# Nanobody mutations against the RNA-binding protein KhpA

The target is the RNA-binding protein KhpA from Armatimonadota, possibly just one domain of it.

Target sequence: MSAEPTSPNEDPVAGLLLCIVRGIVDQPDRVELRSIDHGSETSYEVAVAQEDLGKVIGRQGRVANALRQAARAAAMPTRRRVQVEIVS

Starting nanobody, numbered sequentially along the chain: DVQLQASGGGSVQAGGSLRLSCVASQNIFRNSVVGWYRQVPGSQRERVALIFGGVTKYAGSVEGRFTISRDNAKNSIYLQMNNLKPEDSAVYYCRALGLRSYWGQGTQVTVSS

This is the structural model for those sequences.
């Protein structure tokens, strides 16, 4: 069963991811986020325009890895595991 | 819950100016992608202008003529439209995109030659 977050303020991981990704891309109005709760783990899917995908992945995946690290740090107070997928 | 109210449309001659306003019922513009879109009957809505994080972006057809701005204290965004052309005639919509998308009702802009 999926959970739909109501606002970035109520899910700080979602808010952080949207803020960062929208700051990187050329088409921030095409950035959307979906979260799915798997019990002890939350999966975040961040959709971007196809033209922006390379910016969010970065060279050698460096940007995507930094996003995952930031998301995990933001999730530490809740002790939940998080996964981040970037799609187009 | 969140309501966006767009206003300021009207009829003007080509070369004229209009200023659109969009007021939000809550403080939602600060952390959102906010902007203006327009639609001509039979077409999809097209992006006109956006703000996110202090950065503004414009459609090429309006760059240099339109200016988007935001007043967070008044929960408002604006579109100053100068040197209007007949092809700018459309229904204009404001939007705030946070986790969810909120749209205002449209305001009609009609530019006569």

Nothing was tested at the bench, so all structures and binding effects here are model predictions.

## Step 1: V33K

When introduced into the starting binder, the first reference, V33K was predicted to impair binding severely. Val33 in CDR1 had rested against the target's Arg22, Pro28 and Asp29, whereas the lysine variant could not be placed reliably. A long, positive side chain probably fitted poorly beside Arg22, even with an aspartate nearby.

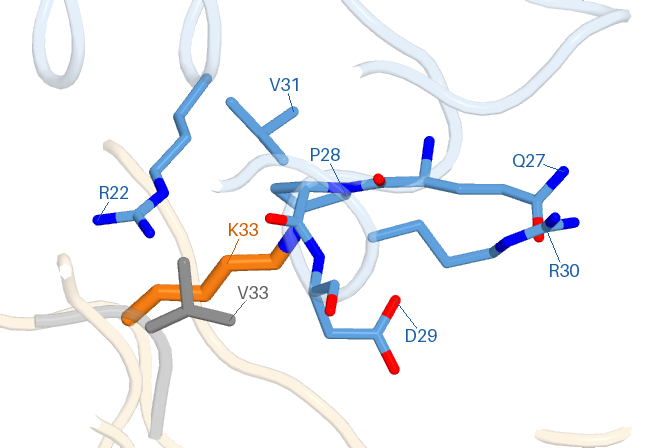
V33K overlaid on the reference pose, with the old side chain gray, the new one orange and target residues, including Arg22, Pro28 and Asp29, blue. Throughout, dashed lines are the polar contacts of just the one model drawn; a bond that most other predictions lack is treated as absent in the text.

## Step 2: L99F

L99F was likely a wash. Leu99 in CDR3 touched the target's Pro5, Ser7, Pro8 and Leu18. Phenylalanine gave up Pro5 but added Thr6, Ala14 and Gly15, apparently trading one nonpolar fit for an equivalent one. Leucine stayed.

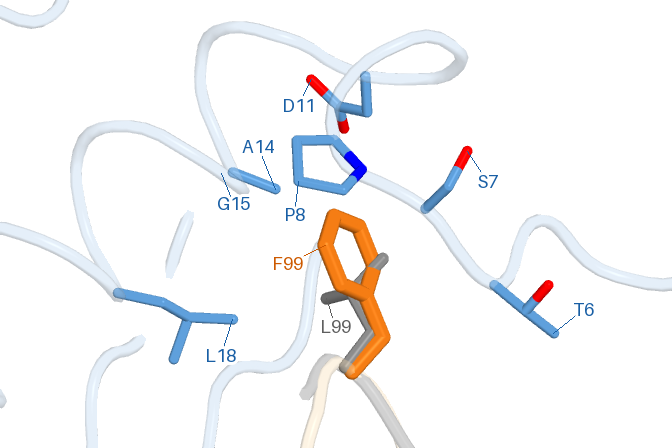
L99F with target Thr6, Pro8, Ala14, Gly15 and Leu18.

## Step 3: R95Q

Following R95Q, predicted binding fell sharply. Arg95 in CDR3 only grazed the target's Asp29 and Glu32, and glutamine made no lasting contact. The binder shifted, losing the hydrogen bond from its Arg47 to target Gln27, along with contacts from its Lys57 to Pro28 and its Leu99 to Pro5. Arginine's charge may have helped position it near those acidic residues.

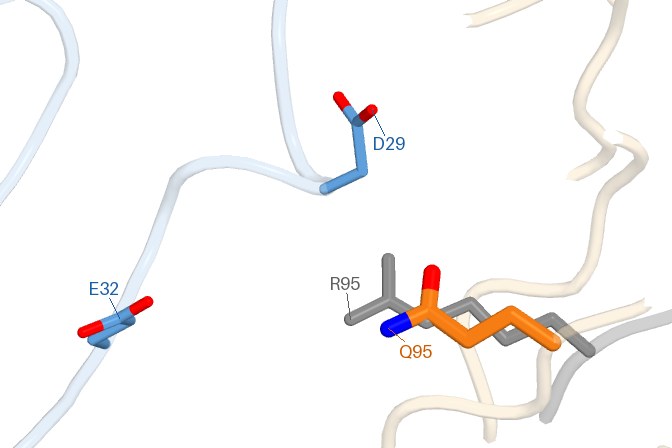
R95Q with target Asp29 and Glu32.

## Step 4: V33W

In this binder, V33W impaired modelled binding. Tryptophan kept valine's contacts with target Arg22 and Pro28 and hydrogen-bonded to the Arg22 backbone, but left Asp29. Despite some gains elsewhere, the binder's Phe52 lost its contact with Arg22 and its Leu97 lost a backbone hydrogen bond to that residue. The large ring probably crowded its neighbors.

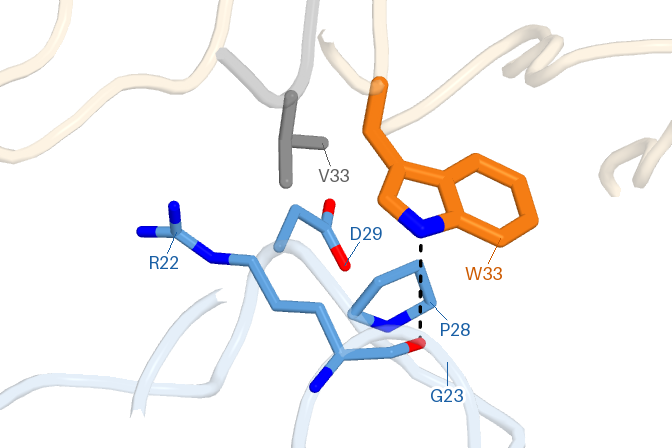
V33W with target Arg22, Pro28 and Asp29.

## Step 5: G98L

G98L was predicted to make no real difference. Gly98 in CDR3 hydrogen-bonded to target Arg22 through its backbone, and leucine kept that bond while reaching Pro8. That gain may have been offset, since the binder's Leu50 and Lys57 left Pro28 and its Leu97 lost the bond to Arg22. Glycine stayed.

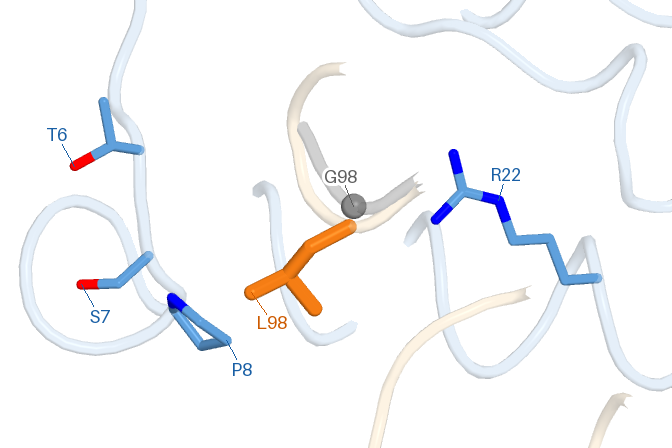
G98L with target Pro8 and Arg22.

## Step 6: R95H

After R95H, computed binding was greatly reduced. Arginine's light contact with target Asp29 and Glu32 gave way to a complex with no dependable arrangement. Histidine, like glutamine, is shorter and largely uncharged, which suggested that reach or charge mattered here.

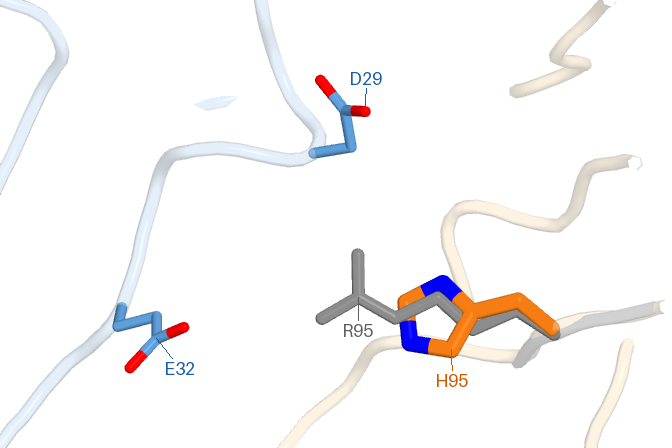
R95H overlaid on the reference pose, with target Asp29 and Glu32.

## Step 7: G98E

Introducing G98E had essentially no effect on predicted binding. Glutamate kept glycine's backbone bond to target Arg22 and touched Pro8, but formed no salt bridge with the arginine. The position seemed to accept a side chain without gaining much from Pro8 alone, and the mutation was not kept.

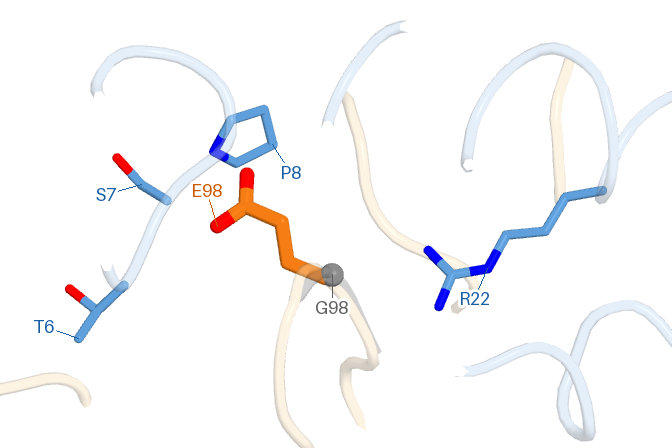
G98E with target Pro8 and Arg22.

## Step 8: L99I

L99I was likely neutral. Isoleucine held on to target Leu18 and picked up Ala14, while giving up leucine's contacts with Pro5, Ser7 and Pro8. This patch appeared to tolerate several hydrophobic shapes, and the reference was unchanged.

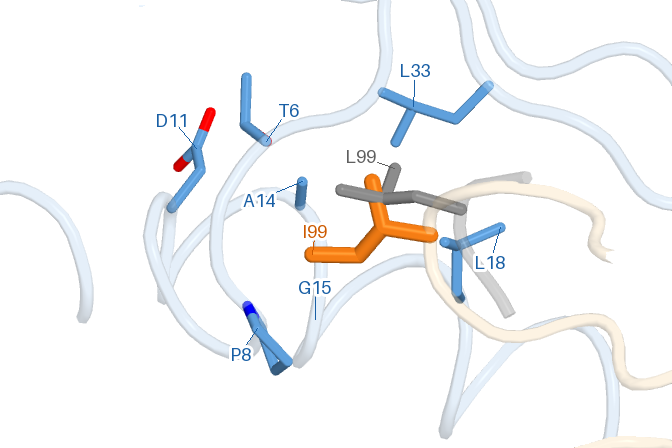
L99I with target Pro8, Ala14 and Leu18.

## Step 9: V33A

Following V33A, predicted binding was much weaker. Alanine still touched target Pro28 but no longer reached Arg22 or Asp29, and an added contact between binder Arg47 and Asp29 did not compensate. Removing valine's two methyl groups probably left a gap in the interface.

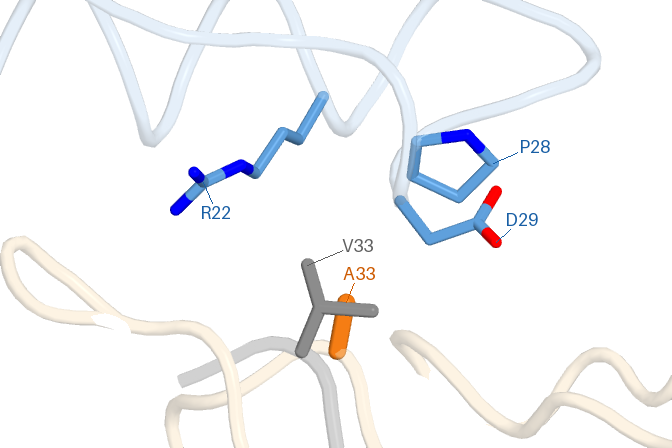
V33A with target Arg22, Pro28 and Asp29.

## Step 10: L99A

Placed in this binder, L99A badly impaired modelled binding. The nanobody adopted a different pose, in which alanine only brushed target Thr6, Pro12, Ala74 and Pro77. A lone methyl group was presumably too little to hold CDR3 where leucine, phenylalanine and isoleucine had all reached target Leu18.

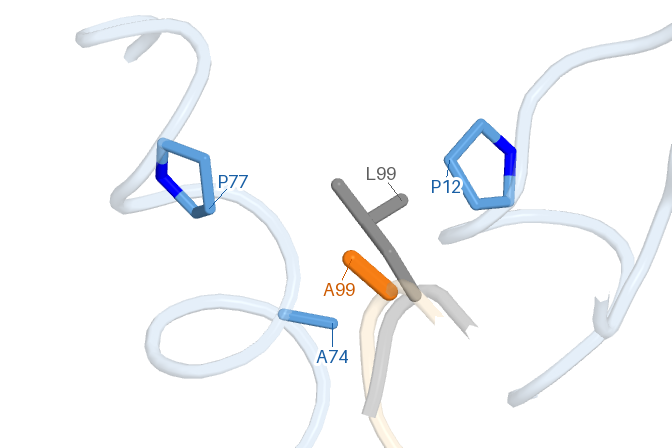
L99A with the old binder overlaid on the new pose, showing target Pro12, Ala74 and Pro77.

## Step 11: K57N

K57N was likely a major setback. Lys57 in CDR2 had lain against Asp26 and Pro28 in a target loop, whereas asparagine met Ile24 in a different binding orientation. Lysine's long, positively charged side chain may have suited that acidic loop in a way a short amide could not.

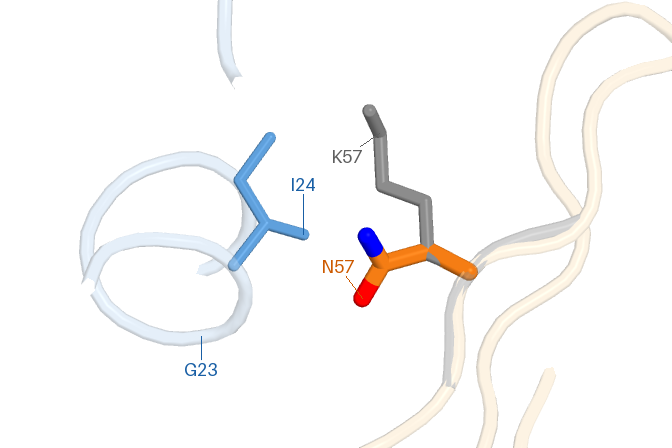
K57N with the old binder overlaid on the new pose, showing target Gly23 and Ile24.

## Step 12: V33L

With V33L, predicted binding was reduced. Leucine touched the same target residues as valine: Arg22, Pro28 and Asp29. However, the binder's Leu50 and Lys57 both lost Pro28, although its Arg47 gained contact with Asp29 and its Leu99 with Ala14. Even one extra carbon and a different branch point seemed to disturb the surrounding fit.

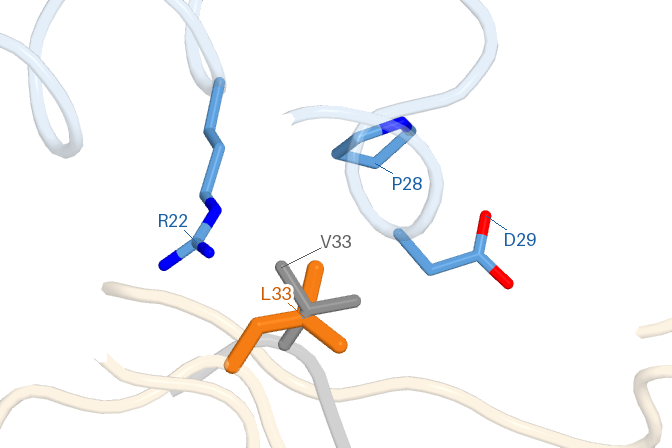
V33L with target Arg22, Pro28 and Asp29.

## Step 13: L97F

When introduced into the reference, L97F was predicted to damage binding heavily. Leu97 in CDR3 had nestled against target Arg22 and Asp29, with a backbone hydrogen bond to Arg22. Phenylalanine yielded no trustworthy binding geometry, perhaps because its rigid ring was too bulky for that space.

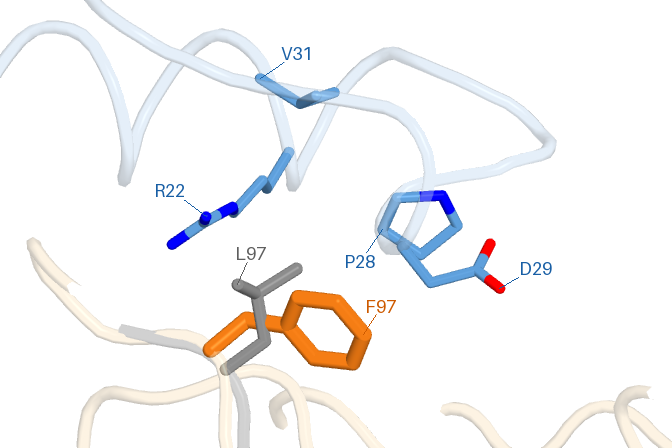
L97F with target Arg22, Pro28, Asp29 and Val31.

## Step 14: G98F

G98F was likely an improvement, and it became the reference. Phenylalanine preserved glycine's backbone bond to target Arg22 and spread across Pro5, Thr6, Ser7, Pro8, Gly15 and Leu18. The binder's Leu99 moved from Pro8 to target Leu33, while its Asn31 gained Pro8. The broad ring probably helped by bridging the target's N-terminal loop and the adjoining helix, where leucine and glutamate at this position had reached only Pro8.

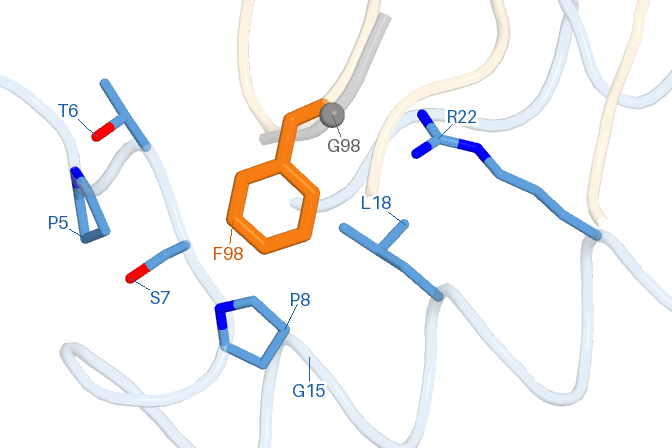
G98F with target Pro5, Thr6, Ser7, Pro8, Gly15, Leu18 and Arg22.

## Step 15: L99V

Following L99V, predicted binding was enhanced, and G98F/L99V became the reference. Leucine had touched target Pro5, Leu18 and Leu33, while valine sat against Glu4 and Pro5. Farther away, binder Lys57 exchanged its packing against target Asp26 for a hydrogen bond to that residue's backbone. With Phe98 now covering Leu18, a smaller neighbor may have fitted more easily, though the contacts did not settle the cause.

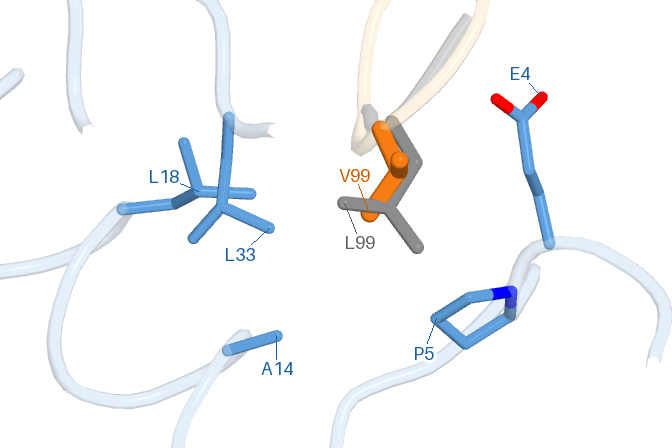
L99V with target Glu4, Pro5, Leu18 and Leu33.

## Step 16: V33R

In the new reference, V33R severely impaired computed binding. Valine's fit against target Arg22, Pro28 and Asp29 was lost, and no credible pose emerged. As with lysine, excess length and a positive charge next to Arg22 were plausible causes.

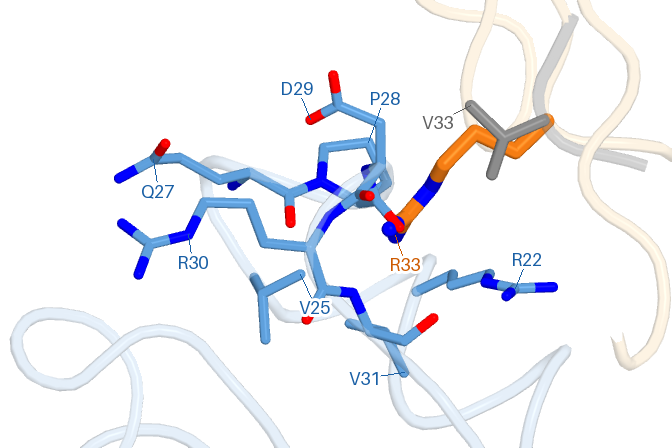
V33R overlaid on the reference pose, with target Arg22, Pro28 and Asp29.

## Step 17: R95Q

R95Q was likely a large setback on the G98F/L99V background too. Arginine had only skimmed target Asp29, yet with glutamine the binder took a different pose and position 95 had no stable partner. So light a contact hardly explained the loss. Arg95 may have acted through longer-range attraction or by supporting the shape of CDR3.

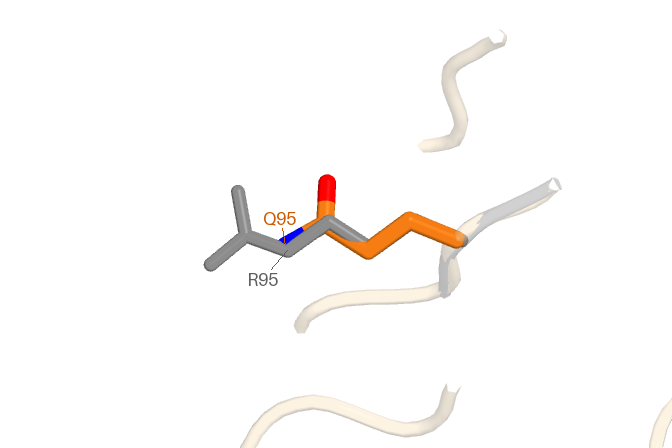
R95Q with the old binder overlaid on the new pose, with no target residue near enough to be drawn.

## Step 18: N31D

After N31D, modelled binding dropped steeply. Asn31 in CDR1 had leaned on target Pro8, and the aspartate variant found no convincing placement. Since the two side chains are nearly the same size, the negative charge was the likelier problem, perhaps because the target's N-terminal stretch is itself acidic.

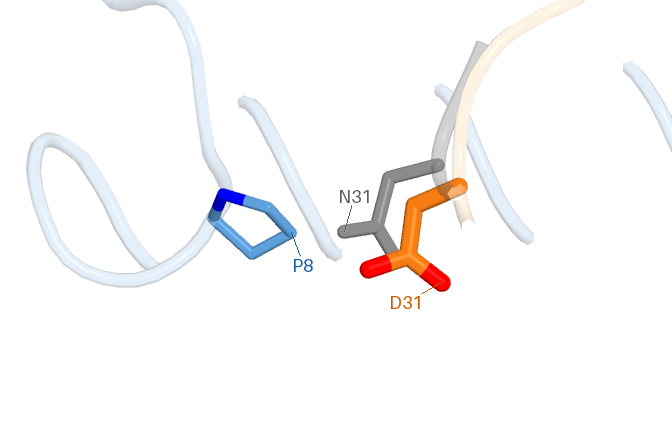
N31D overlaid on the reference pose, with target Pro8.

## Step 19: K57H

Introducing K57H was predicted to weaken binding drastically. Lysine had hydrogen-bonded to the backbone of target Asp26, while the histidine variant's position on the target was left uncertain. Like asparagine, histidine probably lacked the reach and steady positive charge that suited this loop.

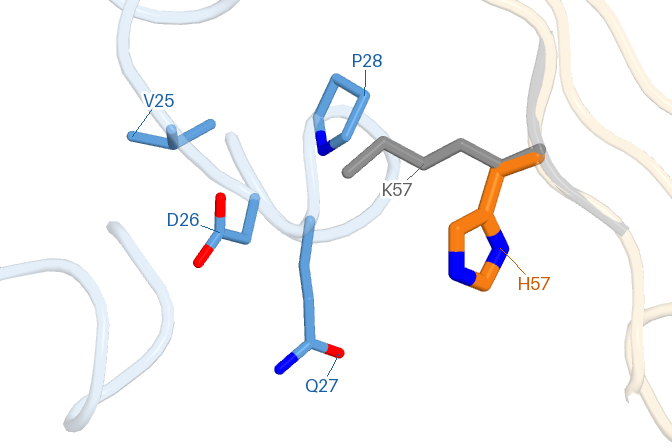
K57H overlaid on the reference pose, with target Asp26, Gln27 and Pro28.

## The final design and what KhpA favors

The best design was G98F/L99V, which had a confidently modelled interface and was predicted to bind better than the starting nanobody.

Final sequence: DVQLQASGGGSVQAGGSLRLSCVASQNIFRNSVVGWYRQVPGSQRERVALIFGGVTKYAGSVEGRFTISRDNAKNSIYLQMNNLKPEDSAVYYCRALFVRSYWGQGTQVTVSS

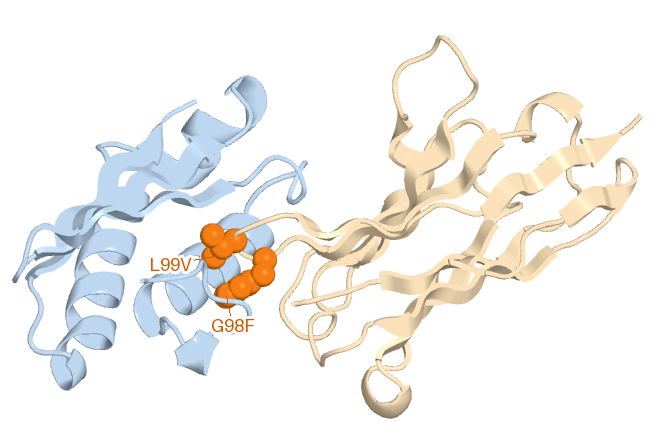
The whole final complex, with the target pale blue, the binder pale orange and the G98F/L99V side chains as orange spheres.

The predictions favored a closely fitted core around the target's Arg22, Pro28 and Asp29. Binder Val33 beat every smaller, larger or positive replacement tried, and Leu97 did much better than an aromatic ring. The backbones of binder residues 97 and 98 hydrogen-bonded to Arg22, while framework Tyr37 and Arg47 met Asp29 with a hydrogen bond and a salt bridge. Leu50 and Phe52 in CDR2 added nonpolar cover over Pro28. Those framework and CDR2 residues were never varied, so their importance was inferred from contacts alone.

The room for improvement lay over the target's N-terminal loop and the helix bearing Gly15 and Leu18. There the predictions favored a broad aromatic side chain at binder position 98 and, alongside that phenylalanine, a compact valine at 99. Near the target's acidic residues they favored long, positive side chains, namely the binder's Lys57 and Arg95, however little Arg95 touched.

They argued against replacing Val33, enlarging Leu97, putting shorter, largely neutral residues at binder positions 57 or 95, placing an acid at 31, or trimming 99 to alanine, which was tried only beside Gly98.